# Tuning a minibinder against a Halorussus Amphi-Trp protein

The target was an Amphi-Trp domain-containing protein from Halorussus, possibly a single domain of it. Its binding site combined a set of beta strands and neighboring loops with an acidic, tryptophan-bearing C-terminal tail.

Target sequence: MTEHELAERLGAAEVGDHVTVDLADGTSFEGPASPIDYVPDESLRVEVRPEGGTTERYELRAEYDGEWSDLSVRHVDIADGDAEWEPLGDVERIEVRADDEEWEWGPS

Starting 79-residue minibinder: QVRYLKFIAELPPDTKVDLDDDDDLAAAFQRASDEYIKEYRRRHGEDDLEPEILKRKYRKDDDGRLLLAFDVRVRRRAQ

Modelled complex:
Amino acid sequence: MTEHELAERLGAAEVGDHVTVDLADGTSFEGPASPIDYVPDESLRVEVRPEGGTTERYELRAEYDGEWSDLSVRHVDIADGDAEWEPLGDVERIEVRADDEEWEWGPS
Amino acid sequence: QVRYLKFIAELPPDTKVDLDDDDDLAAAFQRASDEYIKEYRRRHGEDDLEPEILKRKYRKDDDGRLLLAFDVRVRRRAQ
């Protein structure tokens, strides 16, 4: 519900976990979380690349300054060679579910 | 300070990796990890990052490309 809880939930996600994001304006997107860049008590950045061979990229960010900020969302479509990240509206809901793909463990 | 990086490297479809050869597979993981961390250092202007790979996973996608997934813990020396 709160943005604070959402940031912590994303920071705990595993790579490849499926993230669904609903924005307050009715826009939604979903896909695997990759990469996840999490610094406890400092920052969070998660990129979501929609399934289906898309050139679209979504970025979720939060900063910690005594408490986690609201999540900010940016979007870019890299099919346009000079496209830039553009902010989107407020997040209404995020759902994180475990990756359902079967991975094999690599050699240690 | 500790940073957690979790990422997927997608290898080109014609990449030759023998999945039955642990040494070949380990080399593929190491190469992909080195490339990601090198680019990460460049983007963040930090030379003293100390990465430790915590998890290594792989699978093939629907197009037959090899996907390598990483969970990496990175320490940074304080100034």

All structures and binding effects described here were computed, and none was measured. Each mutant was compared with the parent sequence, meaning the best design up to that point. Mutations were always in the binder, and three-letter names refer to the target unless marked as the binder's.

## Mutant 1

The mutations were glutamine 1 to serine, serine 33 to leucine and alanine 69 to arginine. The glutamine had hydrogen-bonded to Glu42, serine 33 had no lasting contact, and the alanine, on strand 3, had touched Trp103.

The combination was predicted to strengthen binding and became the parent sequence. Binder Arg69 reached both Val15 and Trp103, while binder Lys6 gained a salt bridge to Glu14. Positions 1 and 33 made no steady contact, so the longer arginine was a plausible contributor, though it was not tested alone.

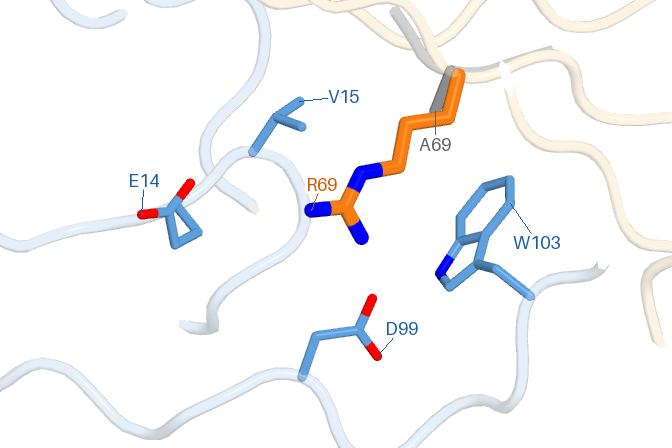
Alanine 69 to arginine near Val15 and Trp103, with the old side chain gray, the new one orange and target residues blue. Throughout, dashed lines are the polar contacts of just the one model drawn; the text counts only contacts that most of the models share.

## Mutant 2

This mutant changed lysine 6 to asparagine, phenylalanine 7 to tyrosine and phenylalanine 29 to asparagine. On strand 1, the lysine had paired with Glu14 and phenylalanine 7 had rested on Pro35. Phenylalanine 29, on the helix, had covered Gly106 and Pro107.

Predicted binding weakened sharply. The tyrosine kept Pro35, but the salt bridge vanished and position 29 only grazed Pro107. Losing a charge pair and a nonpolar surface together probably explained the drop.

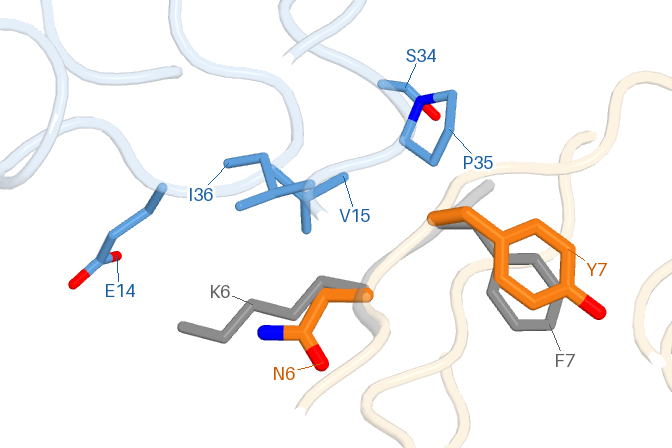
Lysine 6 to asparagine and phenylalanine 7 to tyrosine, near Glu14 and Pro35.

## Mutant 3

Strand 2 took three mutations: isoleucine 53 to valine, arginine 56 to lysine and lysine 60 to arginine. Only arginine 56 had steadily engaged the target, at Gly106 and Pro107.

Binding was expected to stay about the same, and the parent sequence was kept. The new lysine preserved both hydrogen bonds to the tail's backbone, which may explain the tolerance.

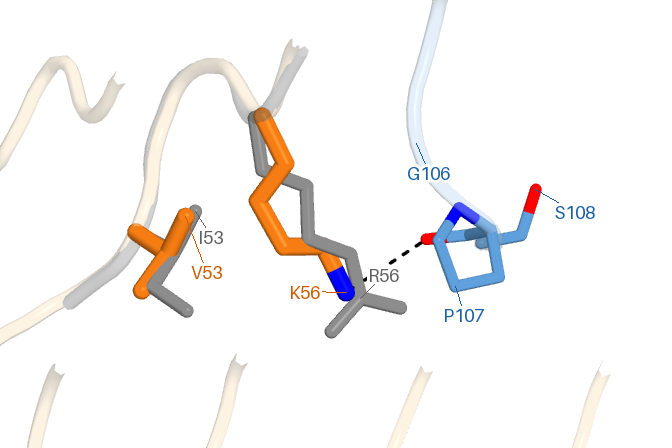
Arginine 56 to lysine and isoleucine 53 to valine, with Gly106 through Ser108.

## Mutant 4

Next came arginine 3 to histidine, lysine 57 to aspartate and tyrosine 58 to lysine. The arginine had formed a salt bridge with Asp37, and the other two had lain along the tail between Trp103 and Gly106.

These changes were expected to hurt. Histidine offered Asp37 only a hydrogen bond, and position 58 traded ring packing for polar contacts, including a salt bridge to Glu104. Aspartate may also have suited the acidic tail poorly.

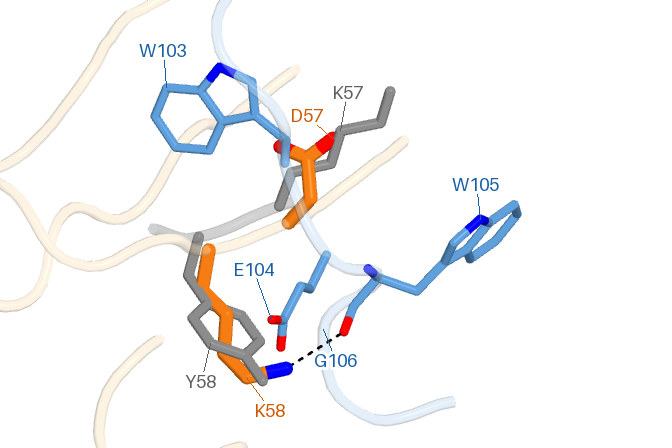
Tyrosine 58 to lysine and lysine 57 to aspartate, beside Trp103 through Gly106.

## Mutant 5

This one combined tyrosine 4 to asparagine, phenylalanine 29 to threonine and lysine 57 to glutamate. The tyrosine had touched Tyr38 and Pro40, the phenylalanine Gly106 and Pro107, and the lysine Trp103 through Trp105.

The mutant was predicted to bind far more weakly. Backbone pairing with Tyr38 survived, but position 4 lost Pro40, position 29 left the interface and position 57 lost Trp105. Thinner packing in three places was the likely cause.

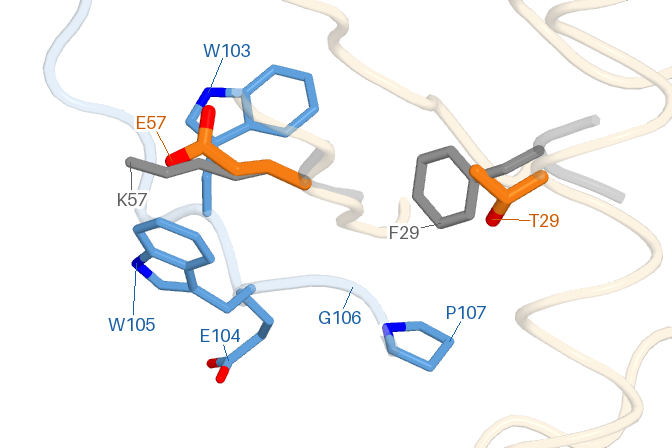
Lysine 57 to glutamate and phenylalanine 29 to threonine, with Trp103 through Pro107.

## Mutant 6

The mutations were phenylalanine 7 to arginine, arginine 43 to alanine and arginine 69 to leucine. The phenylalanine had met Pro35, arginine 43 had sat near the like-charged Arg45, and arginine 69 had spanned Val15 and Trp103.

The set was predicted to weaken binding. Leucine kept both partners, but the new arginine approached Arg49, and binder Tyr40 lost its hydrogen bond to Asp37. One repulsion may simply have replaced another.

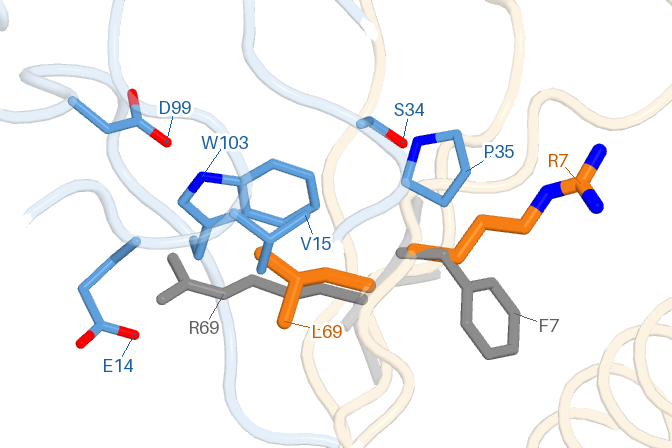
Arginine 69 to leucine and phenylalanine 7 to arginine, with Val15, Pro35 and Trp103.

## Mutant 7

Here the changes were tyrosine 40 to glutamine, lysine 57 to arginine and tyrosine 58 to glutamate. Tyrosine 40 had hydrogen-bonded to Asp37 from the helix, while the others had lined the tail.

Modelled binding fell steeply. Glutamine lost Asp37 and merely brushed Arg45, arginine lost Glu104, and glutamate no longer covered Trp105 or Gly106. Removing two rings while placing an acid beside Glu104 was probably costly.

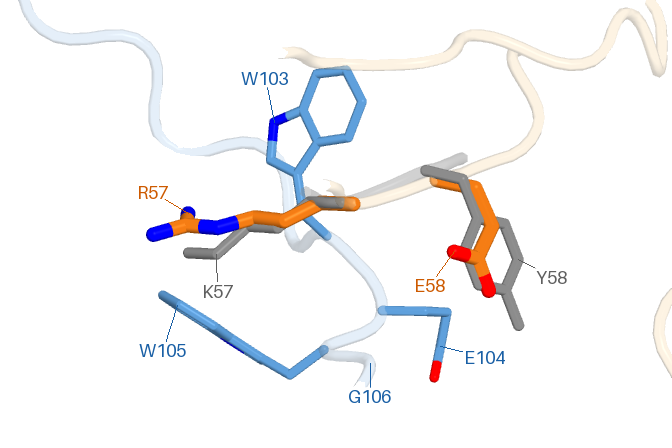
Tyrosine 58 to glutamate and lysine 57 to arginine, beside Trp103 through Gly106.

## Mutant 8

This mutant carried proline 13 to alanine, phenylalanine 29 to tyrosine and arginine 43 to tyrosine. The loop proline had no stable partner, the phenylalanine had covered Gly106 and Pro107, and the arginine had neighbored Arg45.

Together they were expected to hurt binding. Yet position 29 kept its contacts, and position 43 gained hydrogen bonds to Arg45, Glu59 and Arg74. The contacts did not explain this result.

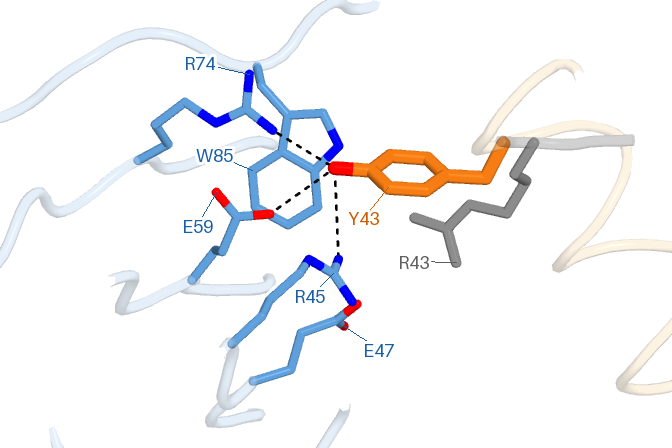
Arginine 43 to tyrosine among Arg45, Glu59 and Arg74.

## Mutant 9

The changes were arginine 56 to isoleucine, lysine 57 to isoleucine and leucine 67 to isoleucine. The arginine had bonded to Gly106 and Pro107, the lysine had lain along Trp103 through Trp105, and the leucine had touched Trp103.

A large loss of binding was predicted. Positions 57 and 67 kept their partners, but position 56 lost Pro107 and binder Ile8 lost Trp103. Beta-branched side chains may have fitted the tail poorly, though the contacts only partly explained the drop.

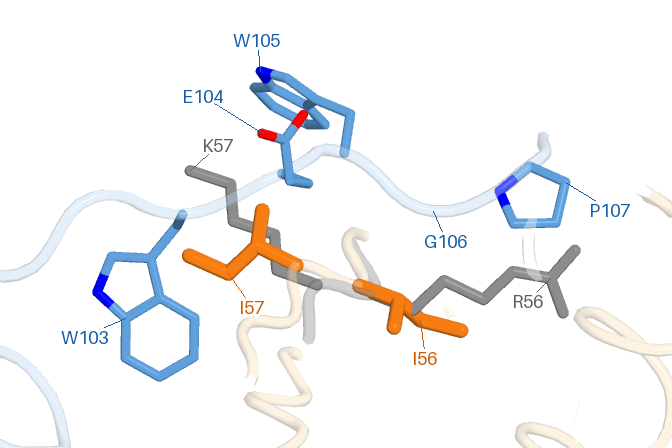
Lysine 57 to isoleucine and arginine 56 to isoleucine, along Trp103 through Pro107.

## Mutant 10

Three nonpolar residues changed size: isoleucine 8 to valine, leucine 25 to phenylalanine and phenylalanine 29 to tryptophan. The isoleucine had contacted Val15, Ser34 and Trp103, and both helix residues had touched Pro107.

This was predicted to weaken binding. Valine retained only Trp103, and the larger rings gained no partners, with tryptophan losing Gly106. Shape seemed to matter beyond hydrophobicity alone.

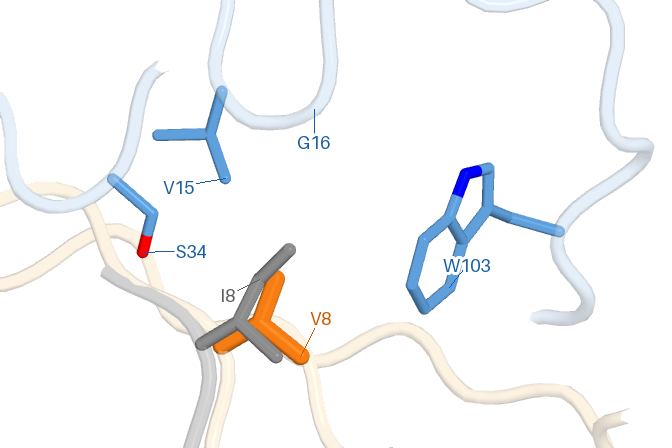
Isoleucine 8 to valine, with Val15, Ser34 and Trp103.

## Mutant 11

Next were valine 2 to proline, arginine 43 to phenylalanine and lysine 55 to glutamate. The valine had skimmed Val39 and Pro40, the arginine had sat near Arg45, and the lysine had rested on Trp105.

The trio was expected to help, and this mutant became the parent sequence. Phenylalanine settled against Arg57, Ile78 and Trp85, while binder Tyr40 and His44 gained hydrogen bonds to Arg45 and Glu47, respectively. Glutamate kept Trp105 and proline stayed peripheral. Exchanging repulsion for packing plausibly contributed, but no mutation was isolated.

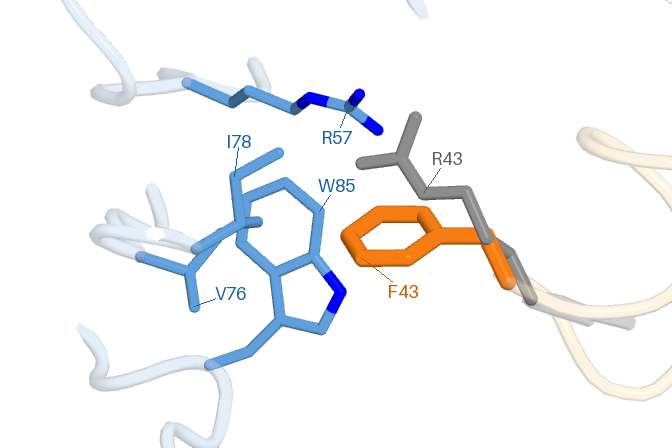
Arginine 43 to phenylalanine near Arg57, Ile78 and Trp85, with the old binder laid onto the new pose.

## Mutant 12

This mutant combined histidine 44 to lysine, tyrosine 58 to methionine and leucine 68 to isoleucine. The histidine had hydrogen-bonded to Arg45 and Glu47, the tyrosine had covered Glu104 through Gly106, and the leucine had grazed Trp103.

Binding was predicted to weaken greatly. Lysine formed salt bridges with Glu47 and Glu59 but approached Arg74, and methionine kept only the backbone bond to Glu104. Lost tail packing may have outweighed the new charge pairs.

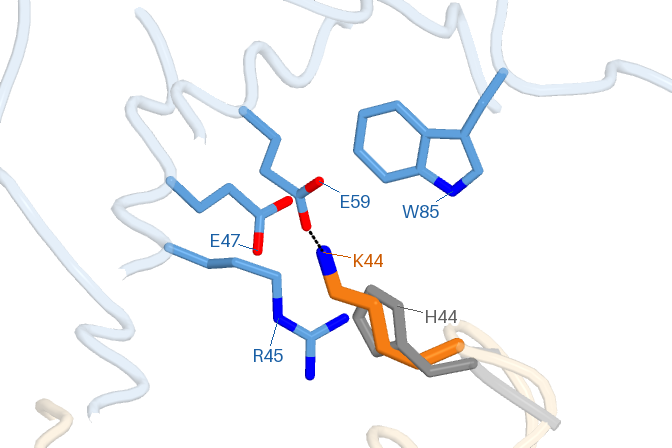
Histidine 44 to lysine, near Arg45, Glu47 and Glu59.

## Mutant 13

The mutations were serine 1 to histidine, tyrosine 4 to histidine and arginine 56 to tyrosine. The serine had hardly engaged the target, the tyrosine had leaned on Pro40, and the arginine had bonded to Gly106 and Pro107.

They were expected to hurt considerably. Position 1 took over Pro40 from position 4, while the new tyrosine kept both tail hydrogen bonds. A flexible terminal residue was perhaps a poor substitute for a ring held on a paired strand.

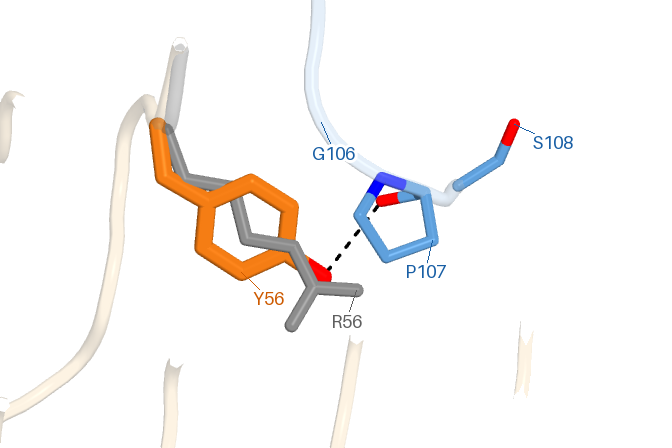
Arginine 56 to tyrosine, beside Gly106 through Ser108.

## Mutant 14

This one changed phenylalanine 7 to glutamate, isoleucine 8 to tryptophan and arginine 69 to methionine. The phenylalanine had rested on Pro35, and the other two had each touched Val15 and Trp103.

Predicted binding was much weaker. Glutamate paired with Arg49 and tryptophan reached Gly16 and Pro32, but methionine lost Val15, and binder Tyr40 lost Pro35, Asp37 and Arg45. The new contacts may have come at the expense of the helix's fit.

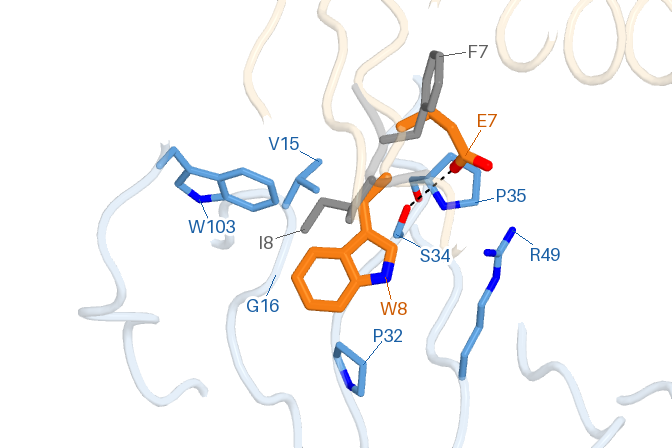
Isoleucine 8 to tryptophan and phenylalanine 7 to glutamate, with Val15, Pro35, Arg49 and Trp103.

## Mutant 15

Here the mutations were leucine 25 to tyrosine, leucine 67 to lysine and arginine 69 to valine. Leucine 25 had touched Pro107, leucine 67 Trp103, and the arginine both Val15 and Trp103.

The changes were predicted to weaken binding. Tyrosine added a hydrogen bond to the Trp105 backbone, but valine missed Val15 and binder Ile8 lost Trp103. The nonpolar cluster around that tryptophan had probably loosened.

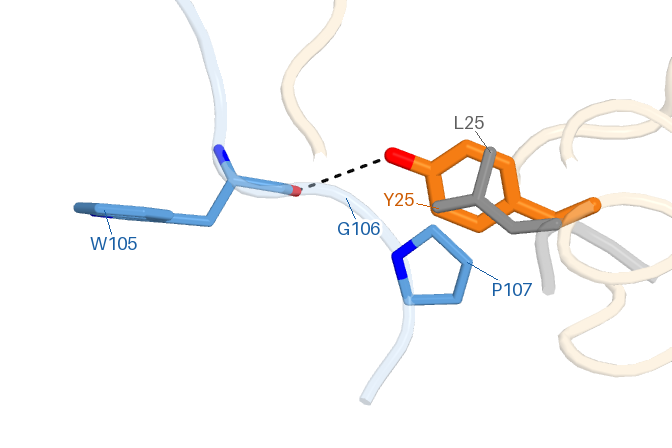
Leucine 25 to tyrosine, near Trp105 through Pro107.

## Mutant 16

This mutant carried histidine 44 to glutamine, arginine 56 to glycine and tyrosine 58 to histidine. Histidine 44 had bonded to Arg45 and Glu47, and the other two had paired with the tail at Gly106 and Glu104.

Little change in binding was predicted, so the parent sequence stayed. Glutamine kept Arg45, both backbone pairings survived, and the new histidine lay against Glu104 and bonded to the Trp105 backbone. This suggested that position 56 worked mainly through its backbone and that another ring could serve at 58.

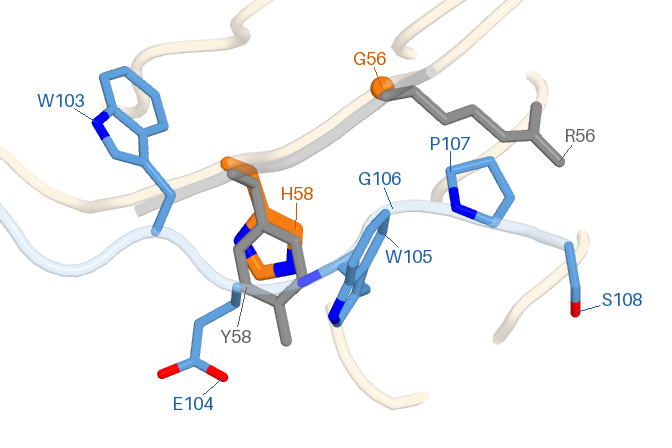
Tyrosine 58 to histidine and arginine 56 to glycine, along Trp103 through Ser108.

## Mutant 17

The changes were arginine 3 to tyrosine, lysine 6 to phenylalanine and arginine 56 to tyrosine. The first two had formed salt bridges with Asp37 and Glu14, and the third had bonded to Gly106 and Pro107.

The combination was expected to hurt badly. All three rings found packing partners, but both salt bridges disappeared and binder Phe43 lost Ile78. Nonpolar contact apparently could not replace charge pairing along strand 1.

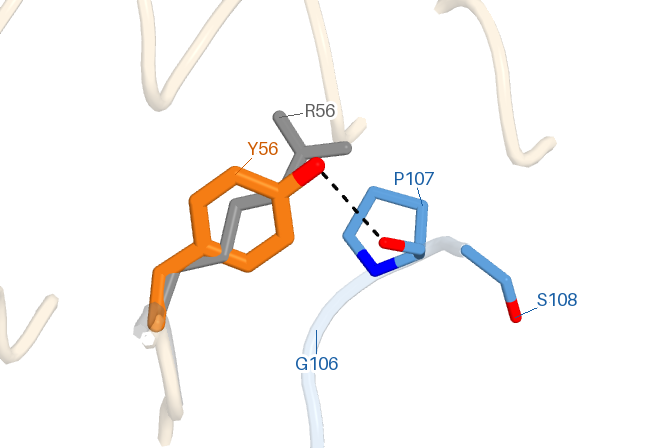
Arginine 56 to tyrosine, with Gly106, Pro107 and Ser108.

## Mutant 18

This mutant combined tyrosine 58 to methionine, arginine 59 to lysine and arginine 69 to tryptophan. The tyrosine had covered Glu104 through Gly106, arginine 59 had engaged Glu101 and Trp103, and arginine 69 had spanned Val15 and Trp103.

Binding was predicted to weaken severely. Lysine and tryptophan kept their partners, but methionine held only its backbone bond, and binder Lys57 lost Glu104 and Trp105. A poorly supported tail was the likely reason.

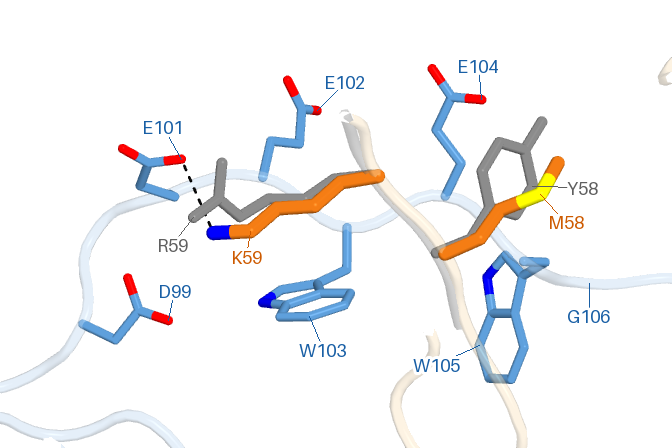
Arginine 59 to lysine and tyrosine 58 to methionine, along Glu101 through Gly106.

## What the predictions favored

Mutant 11, which also carried the mutations of mutant 1, was the best design. It was predicted to bind far better than the start, with a confidently modelled interface.

Final sequence: SPRYLKFIAELPPDTKVDLDDDDDLAAAFQRALDEYIKEYRRFHGEDDLEPEILERKYRKDDDGRLLLRFDVRVRRRAQ

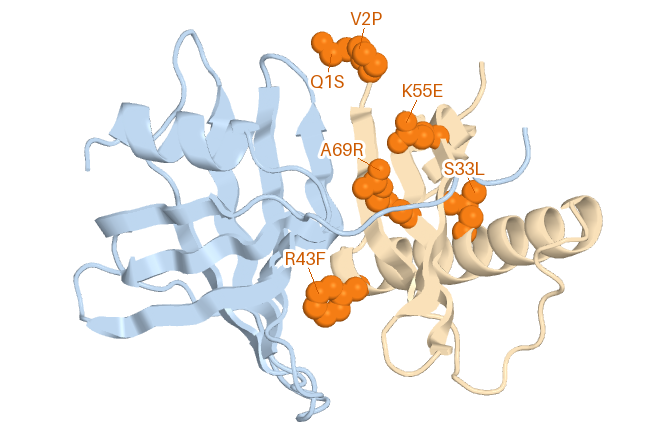
The final complex, with the target pale blue, the binder pale orange and side chains that differ from the start as orange spheres.

Because mutations came in threes, the preferences of single positions remained inferences. The predictions favored two binder strands making backbone hydrogen bonds, one to Ile36 and Tyr38 and the other to Glu104 and Gly106. The first did best with positive side chains at 3 and 6, facing Asp37 and Glu14, and rings at 4 and 7 against Pro40 and Pro35.

Along the tail, the models favored lysine at 57, a ring at 58, leucine at 25 and phenylalanine at 29, with binder Ile8, Leu67 and Arg69 surrounding Trp103. Farther along the helix, they favored tyrosine at 40 for hydrogen bonding and phenylalanine at 43 against Ile78 and Trp85. They disfavored combinations that removed the interface rings, broke the salt bridges of strand 1 or resized the side chains around Trp103, even when new contacts appeared elsewhere.